User: What surface does this nanobody cover on its target, a zinc-ribbon 15 domain-containing protein?

Target: MIFIGSIAQGQKDLGFIQTLICKKCGRYSSVSVFMVYTYFSFFFIPLFKWGKKYYAVSNCCQTTFSIPDEIGKAIARGEAVTLREDDLEIVGTSVSYAHCPDCGFLLSSEYTYCPKCGRKL

Starting binder: EVQLVESGGGVVQPGGSLRLSCAASGFLFILFMMSWVRQAPGKGPEWVSAINGIEGTTYYADSVKGRFTISRDNSKNTLYLQMNSLRPEDTALYYCAKDTGTEDQGGFDISSQGTLVTVSS

In silico complex, binder last:
Amino acid sequence: MIFIGSIAQGQKDLGFIQTLICKKCGRYSSVSVFMVYTYFSFFFIPLFKWGKKYYAVSNCCQTTFSIPDEIGKAIARGEAVTLREDDLEIVGTSVSYAHCPDCGFLLSSEYTYCPKCGRKL
Amino acid sequence: EVQLVESGGGVVQPGGSLRLSCAASGFLFILFMMSWVRQAPGKGPEWVSAINGIEGTTYYADSVKGRFTISRDNSKNTLYLQMNSLRPEDTALYYCAKDTGTEDQGGFDISSQGTLVTVSS
């Protein structure tokens, strides 16, 4: 679908993966780092970009952490960086499924199985 | 995979109000800018509004500013559009849209049938 003008979001996987102990759940796991930005598009052509932010997502619990801009920029340039626990601030935790992928039942984060259809989550 | 299910459309008189909802699943909702787009009969698609996931910053097309309010509940993976002071020109099929995160591929995962809003006396 092509619009005359829109505001959209760009995301870029920076290809950075680091193992660490997850600050949220305490498991030994990994994080992947990506950059998010906002842009104005005119006929599918991005003209203006702003609001670059850097985030890490844990593999163990899908917790989203913010990263200081300085460190995120260094990762984006390909510099050797080691993320420390103090560099990561929790900004969100996602349930991998908000609705059961089999039956659509609204899920709670505490469920191990869908209470409607019995699918393991 | 990515699923977006809209609801809340209907027939209303000019000056009336409707609230649209979009249930989202299959992705880390909080990480993505979400948008409403609409397509009126015989016209091209029009971007209506967008909301940033983490920061919650809102954006509106000039045609709806002051009348529509976009919101989201990240704990329920749900996007909303409160439409007030509806006009006949707001008549359209309204789609919930997930940003793809890539400018090079163009825009949005717009899944689903949309929800029809008809404003007529």

Model: It covers mostly strands, plus loop residues near either end of the chain. All structures and outcomes here are computed predictions, not measurements. Numbering runs sequentially along each chain, without an antibody scheme.

User: The first round makes Phe32Ser in CDR1 and Gly106Phe in CDR3. Phe32 rests against target Gln11, and Gly106 grazes target Phe44. Does predicted binding go down?

Model: Yes, it goes down, and no reliable pose emerges. Losing one ring or accommodating the other could be responsible. The start remains the current lead.

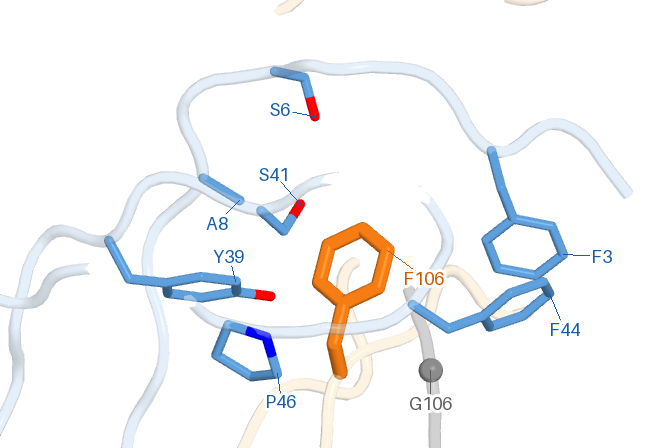
Gly106Phe near target Tyr39 and Phe44, with the old side chain gray, the new orange and target residues blue. Each close-up shows one of several predicted models, with close polar atoms joined by dashes; only those that persist from model to model count as bonds in the text.

User: Binder Tyr59 contacts target Ile7 and Trp50, Gly101 pairs backbones with target Gln11, and Gly107 has no steady partner. Do Tyr59Val, Gly101His and Gly107Tyr together strengthen or weaken binding?

Model: They are predicted to weaken it greatly, leaving the placement uncertain. Valine offers less surface, and replacing glycines may distort CDR3.

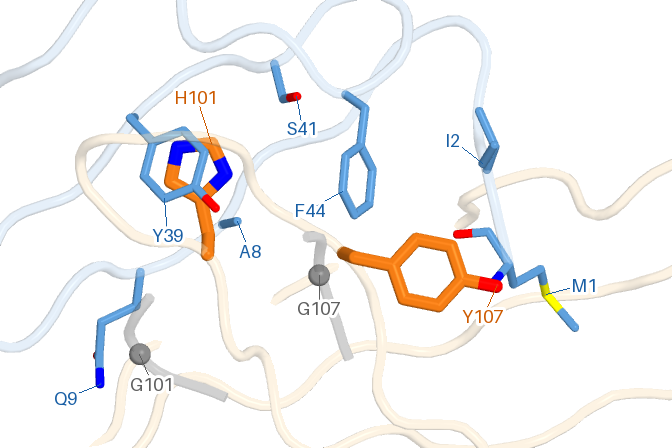
Gly101His and Gly107Tyr overlaid on the earlier pose, with target Gln9 and Phe44.

User: In CDR2, Ile54 lies against target Tyr55 and Val91. Does Ile54Tyr outperform the current lead?

Model: No, predicted binding is on par, so isoleucine stays. Tyrosine keeps only Val91, and binder Leu31 and Phe32 lose contacts with target Gln11. Gains elsewhere, including a salt bridge from binder Glu55 to target Lys53, may compensate.

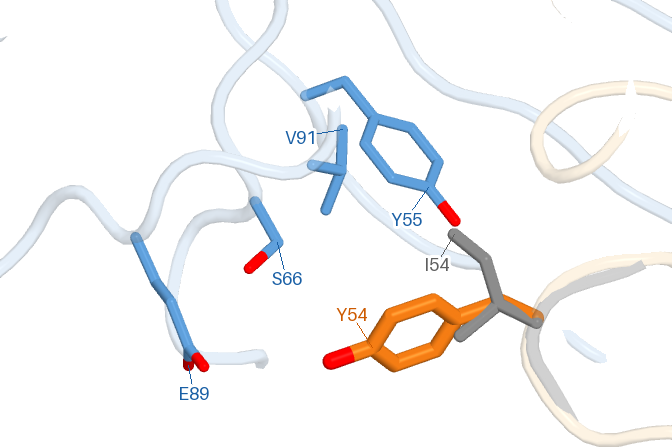
Ile54Tyr near target Tyr55 and Val91, with the old binder overlaid on the new pose.

User: Weaker or stronger: Tyr59Lys, replacing the ring against target Ile7 and Trp50?

Model: Weaker, by prediction, with no dependable pose. A flexible, charged side chain probably suits those hydrophobic partners poorly.

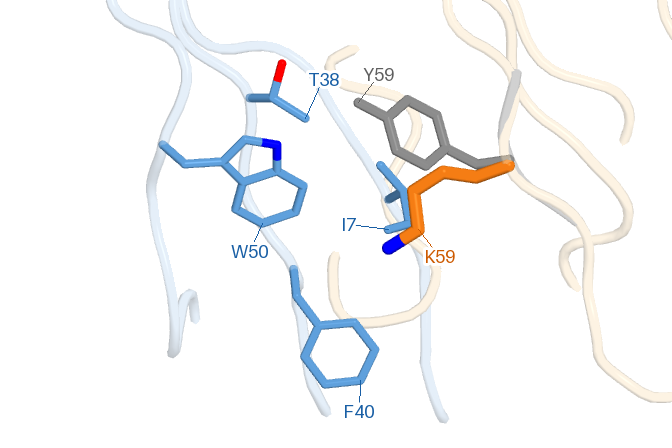
Tyr59Lys overlaid on the earlier pose, beside target Ile7 and Trp50.

User: Binder Leu31 touches target Phe34 and Thr64, while its backbone hydrogen-bonds to target Gln9 and Gln11. Would Leu31Tyr bind less well?

Model: Yes, far less well in the prediction, which cannot place it confidently. The larger ring may crowd this site and disturb those bonds.

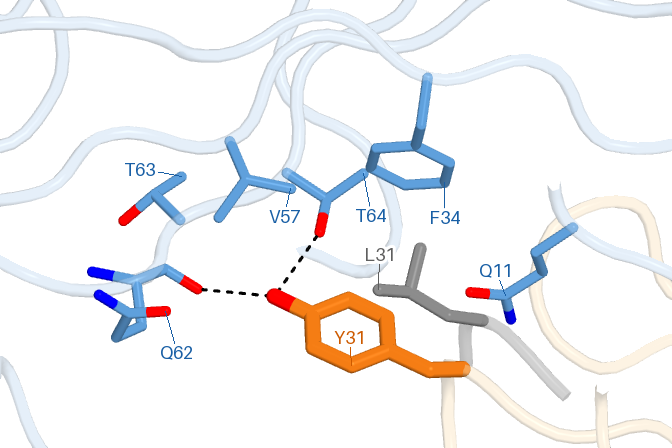
Leu31Tyr among target Gln11, Phe34 and Thr64.

User: Binder Ile54 meets target Tyr55 and Val91, Gly106 skims target Phe44, and Phe108 covers target Phe3 and Ala8. Is binding worse or better with Ile54Val, Gly106Pro and Phe108Tyr?

Model: Better, as modelled, making this the current lead. Val54 keeps both partners, while Pro106 brushes target Tyr39 and Tyr108 brushes target Ile7. Binder Ile30 gains target Val91, and binder Glu55 bridges to target Lys53. These gains may help, but no single substitution can be credited.

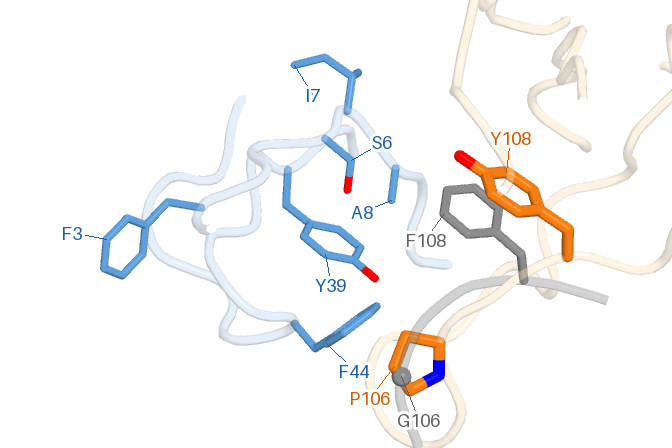
Phe108Tyr and Gly106Pro with target Phe3, Ile7 and Tyr39.

User: Binder Ile30 sits against target Thr64, Val91 and Gly92; binder Gly56 and Thr57 lack steady partners. Does binding drop with Ile30Leu, Gly56Asp and Thr57Ser?

Model: Yes, predicted binding drops sharply, and the pose is unresolved. Different branching may spoil the fit, or aspartate may strain CDR2.

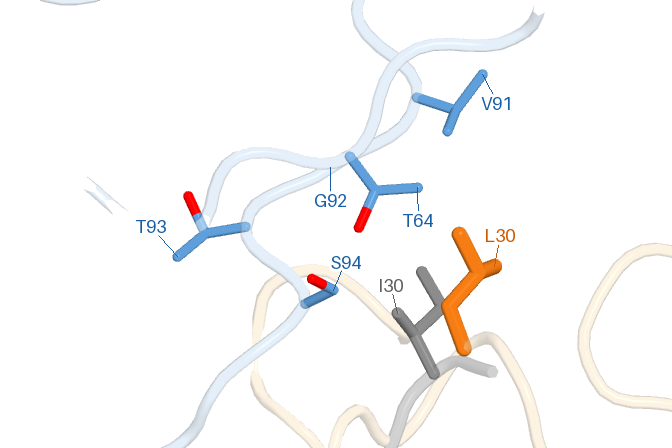
Ile30Leu beside target Thr64, Val91 and Gly92.

User: Does Val54Tyr, at the contact with target Tyr55 and Val91, strengthen or weaken binding?

Model: It is predicted to weaken it. Both partners remain, but binder Leu31 loses target Thr64, and binder Met33 loses its backbone bond to target Gln9. Tyrosine matches isoleucine in the starting background, so compact valine may seat the neighboring loop better than either.

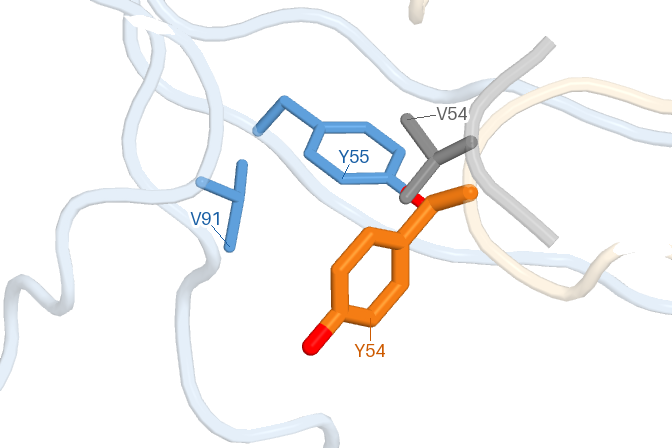
Val54Tyr with target Tyr55 and Val91.

User: In CDR1, Phe27 only grazes target Val95. Does Phe27Thr outperform the current lead?

Model: No, it is predicted to underperform badly. Thr27 skims target Ser94, while binder Glu103 loses contacts with target Tyr37, Tyr39 and Pro46 and gains a salt bridge to target Lys12. The ring's own contact explains little; perhaps it supports the loops' shape.

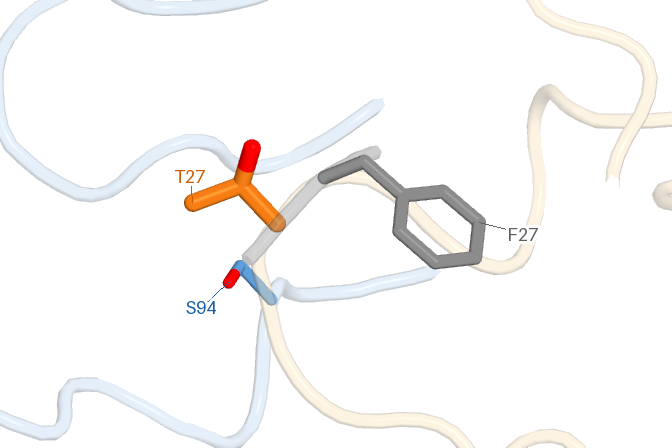
Phe27Thr near target Ser94.

User: Binder Leu31 now touches target Tyr55 and Thr64, and both it and Gly101 bond to target Gln11. Binder Thr102 brushes target Gln9, Gly10 and Tyr39. Weaker or stronger: Leu31Asp, Gly101Ser and Thr102Gln?

Model: Much weaker, as computed, with no trustworthy pose. Burying a charge in leucine's place is a plausible cause, though not isolated.

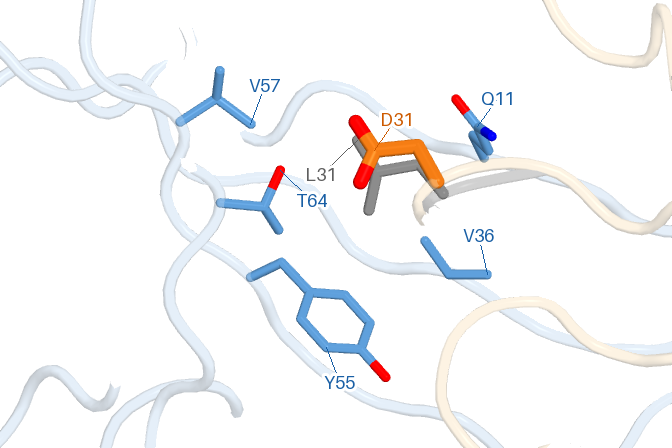
Leu31Asp overlaid on the earlier pose, near target Gln11, Tyr55 and Thr64.

User: Binder Leu28 contacts target Val57, Phe29 has no steady partner, and Thr102 has those same light contacts. Would Leu28Lys, Phe29Leu and Thr102Arg bind less well?

Model: Yes, predicted binding is far poorer, and its geometry unclear. Lysine may sacrifice hydrophobic packing, although either companion could contribute.

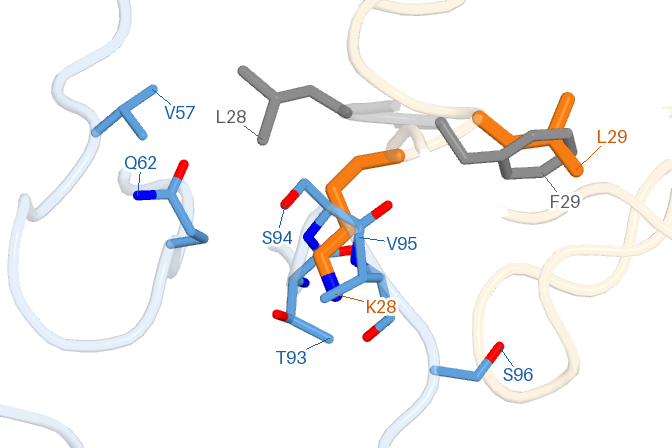
Leu28Lys and Phe29Leu overlaid on the earlier pose, near target Val57 and Val95.

User: Binder Phe32 leans on target Gln11, and Tyr108 just reaches target Ile7. Is binding worse or better with Phe32Pro and Tyr108Thr?

Model: Far worse, by prediction, without a settled pose. Two rings disappear, and proline may bend the backbone between binder Leu31 and Met33, which both hydrogen-bond to the target.

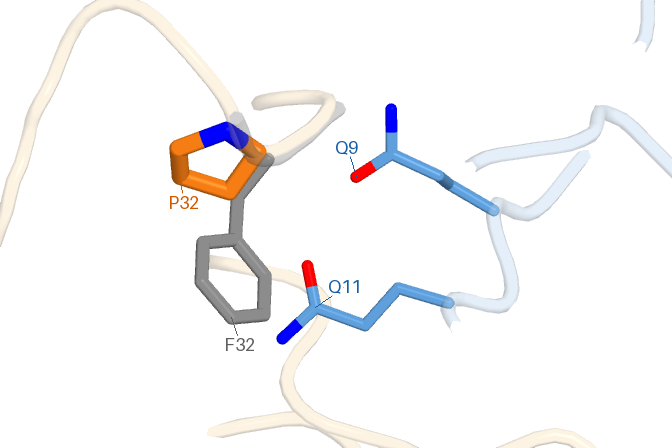
Phe32Pro beside target Gln9 and Gln11.

User: Binder Leu28 meets target Val57, while Met33 lies along target Ile7, Ala8 and Gln9. Does binding fall with Leu28Ser and Met33Ser?

Model: Yes, modelled binding falls steeply, and no convincing placement appears. Small, polar serines probably leave both packing sites unfilled.

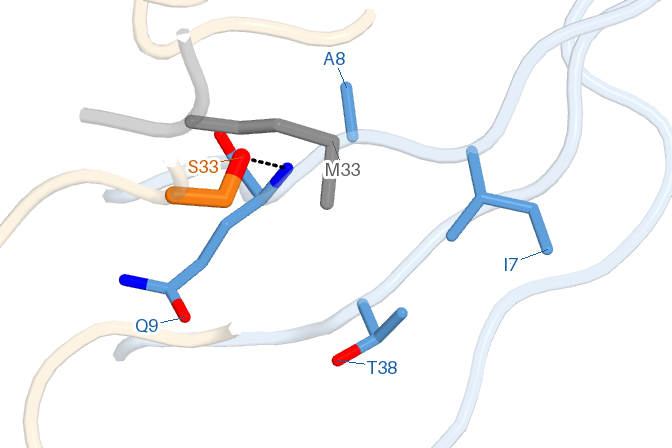
Met33Ser with target Ile7, Ala8 and Gln9.

User: Does Leu28Phe, enlarging the side chain against target Val57, strengthen or weaken binding?

Model: It is expected to weaken it. The ring meets target Gln62 and Val95 instead, and binder Leu31 loses target Tyr55. Shape seems to matter here alongside hydrophobicity.

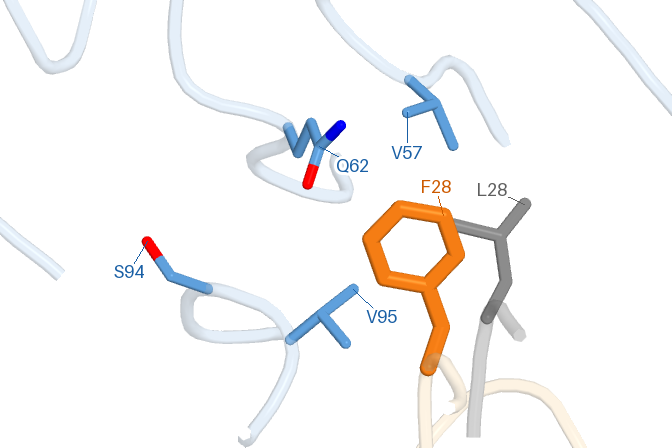
Leu28Phe among target Val57, Gln62 and Val95.

User: In CDR3, Thr102 lightly touches target Gln9, Gly10 and Tyr39. Does Thr102Asn outperform the current lead?

Model: Yes, it is predicted to, and becomes the current lead. Asn102 still grazes target Gln9 and Tyr39, and binder Tyr59 gains target Thr38. The local contacts do not explain the improvement, which may be indirect.

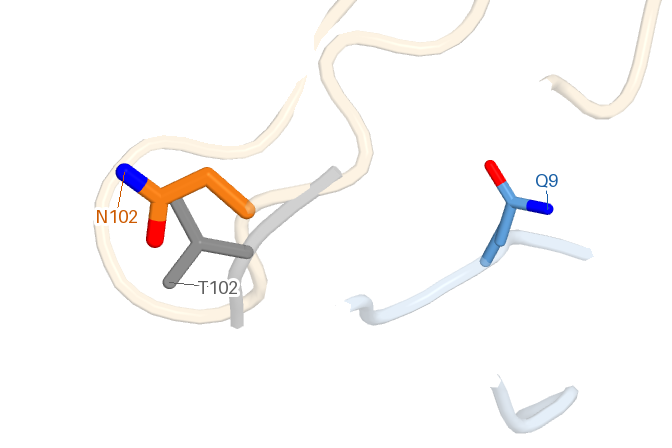
Thr102Asn near target Gln9.

User: Binder Phe27 skims target Val95 and Ser96, Leu28 contacts target Val57 and Val95, and Met33 spans target Ile7 through Gln9. Weaker or stronger: Phe27Ile, Leu28Ile and Met33Leu?

Model: Much weaker, as predicted. Ile27 keeps the light contacts, Ile28 trades target Val57 for Gln62, and Leu33 retains only target Gln9, including the backbone bond. These conservative substitutions likely lack the necessary shape or reach.

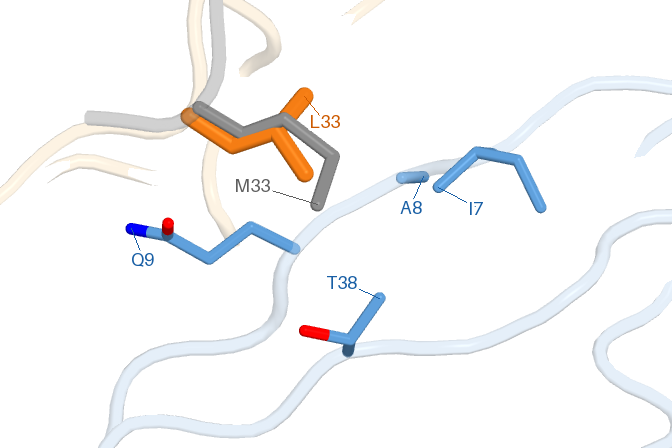
Met33Leu beside target Ile7, Ala8 and Gln9.

User: Binder Pro106 now rests on target Phe44, and Ile110 on target Met1. Would Pro106Gly with Ile110Leu bind less well?

Model: No, it is predicted to bind better and becomes the current lead. Gly106 brushes target Tyr39, and Leu110 keeps target Met1. Glycine may relax the loop, or leucine may fit better; the contacts do not settle which.

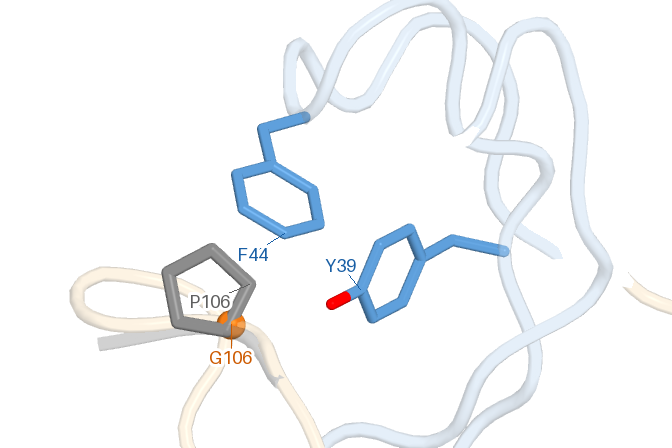
Pro106Gly with target Tyr39 and Phe44.

User: Which design ranks best overall?

Model: The one carrying Ile54Val, Thr102Asn, Phe108Tyr and Ile110Leu, with predicted binding far better than the start's.

Final binder: EVQLVESGGGVVQPGGSLRLSCAASGFLFILFMMSWVRQAPGKGPEWVSAINGVEGTTYYADSVKGRFTISRDNSKNTLYLQMNSLRPEDTALYYCAKDTGNEDQGGYDLSSQGTLVTVSS

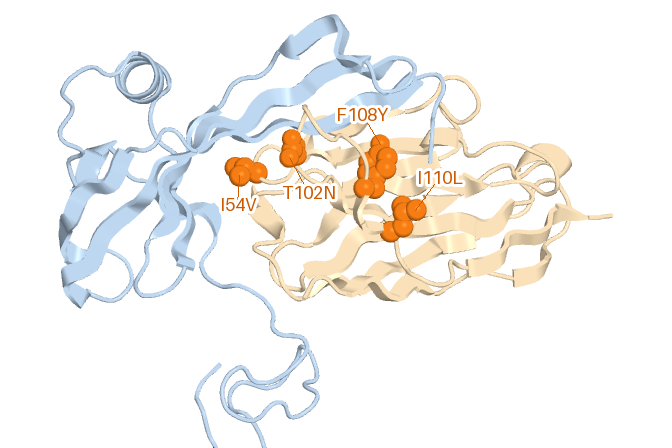
The final complex, target pale blue and binder pale orange, with side chains differing from the start as orange spheres.

User: What does this target want from a binder?

Model: The predictions favor backbone hydrogen bonds from binder Leu31, Met33 and Gly101 to target Gln9 and Gln11, surrounded by closely fitted hydrophobic side chains: leucines at binder positions 28 and 31, isoleucine at 30, methionine at 33, valine at 54, and aromatics at 27, 32 and 59. Some preferences rest only on combined substitutions.

Binder Trp47, Tyr108 and Leu110 help cover target Phe3 and Met1. Binder Glu55 and Glu103 pair with target Lys53 and Lys49, and asparagine is preferred to threonine at 102.

The predictions disfavor rings at binder positions 28 and 31, threonine at 27, lysine at 59, and combinations that put charge, serine or proline into CDR1's packing positions.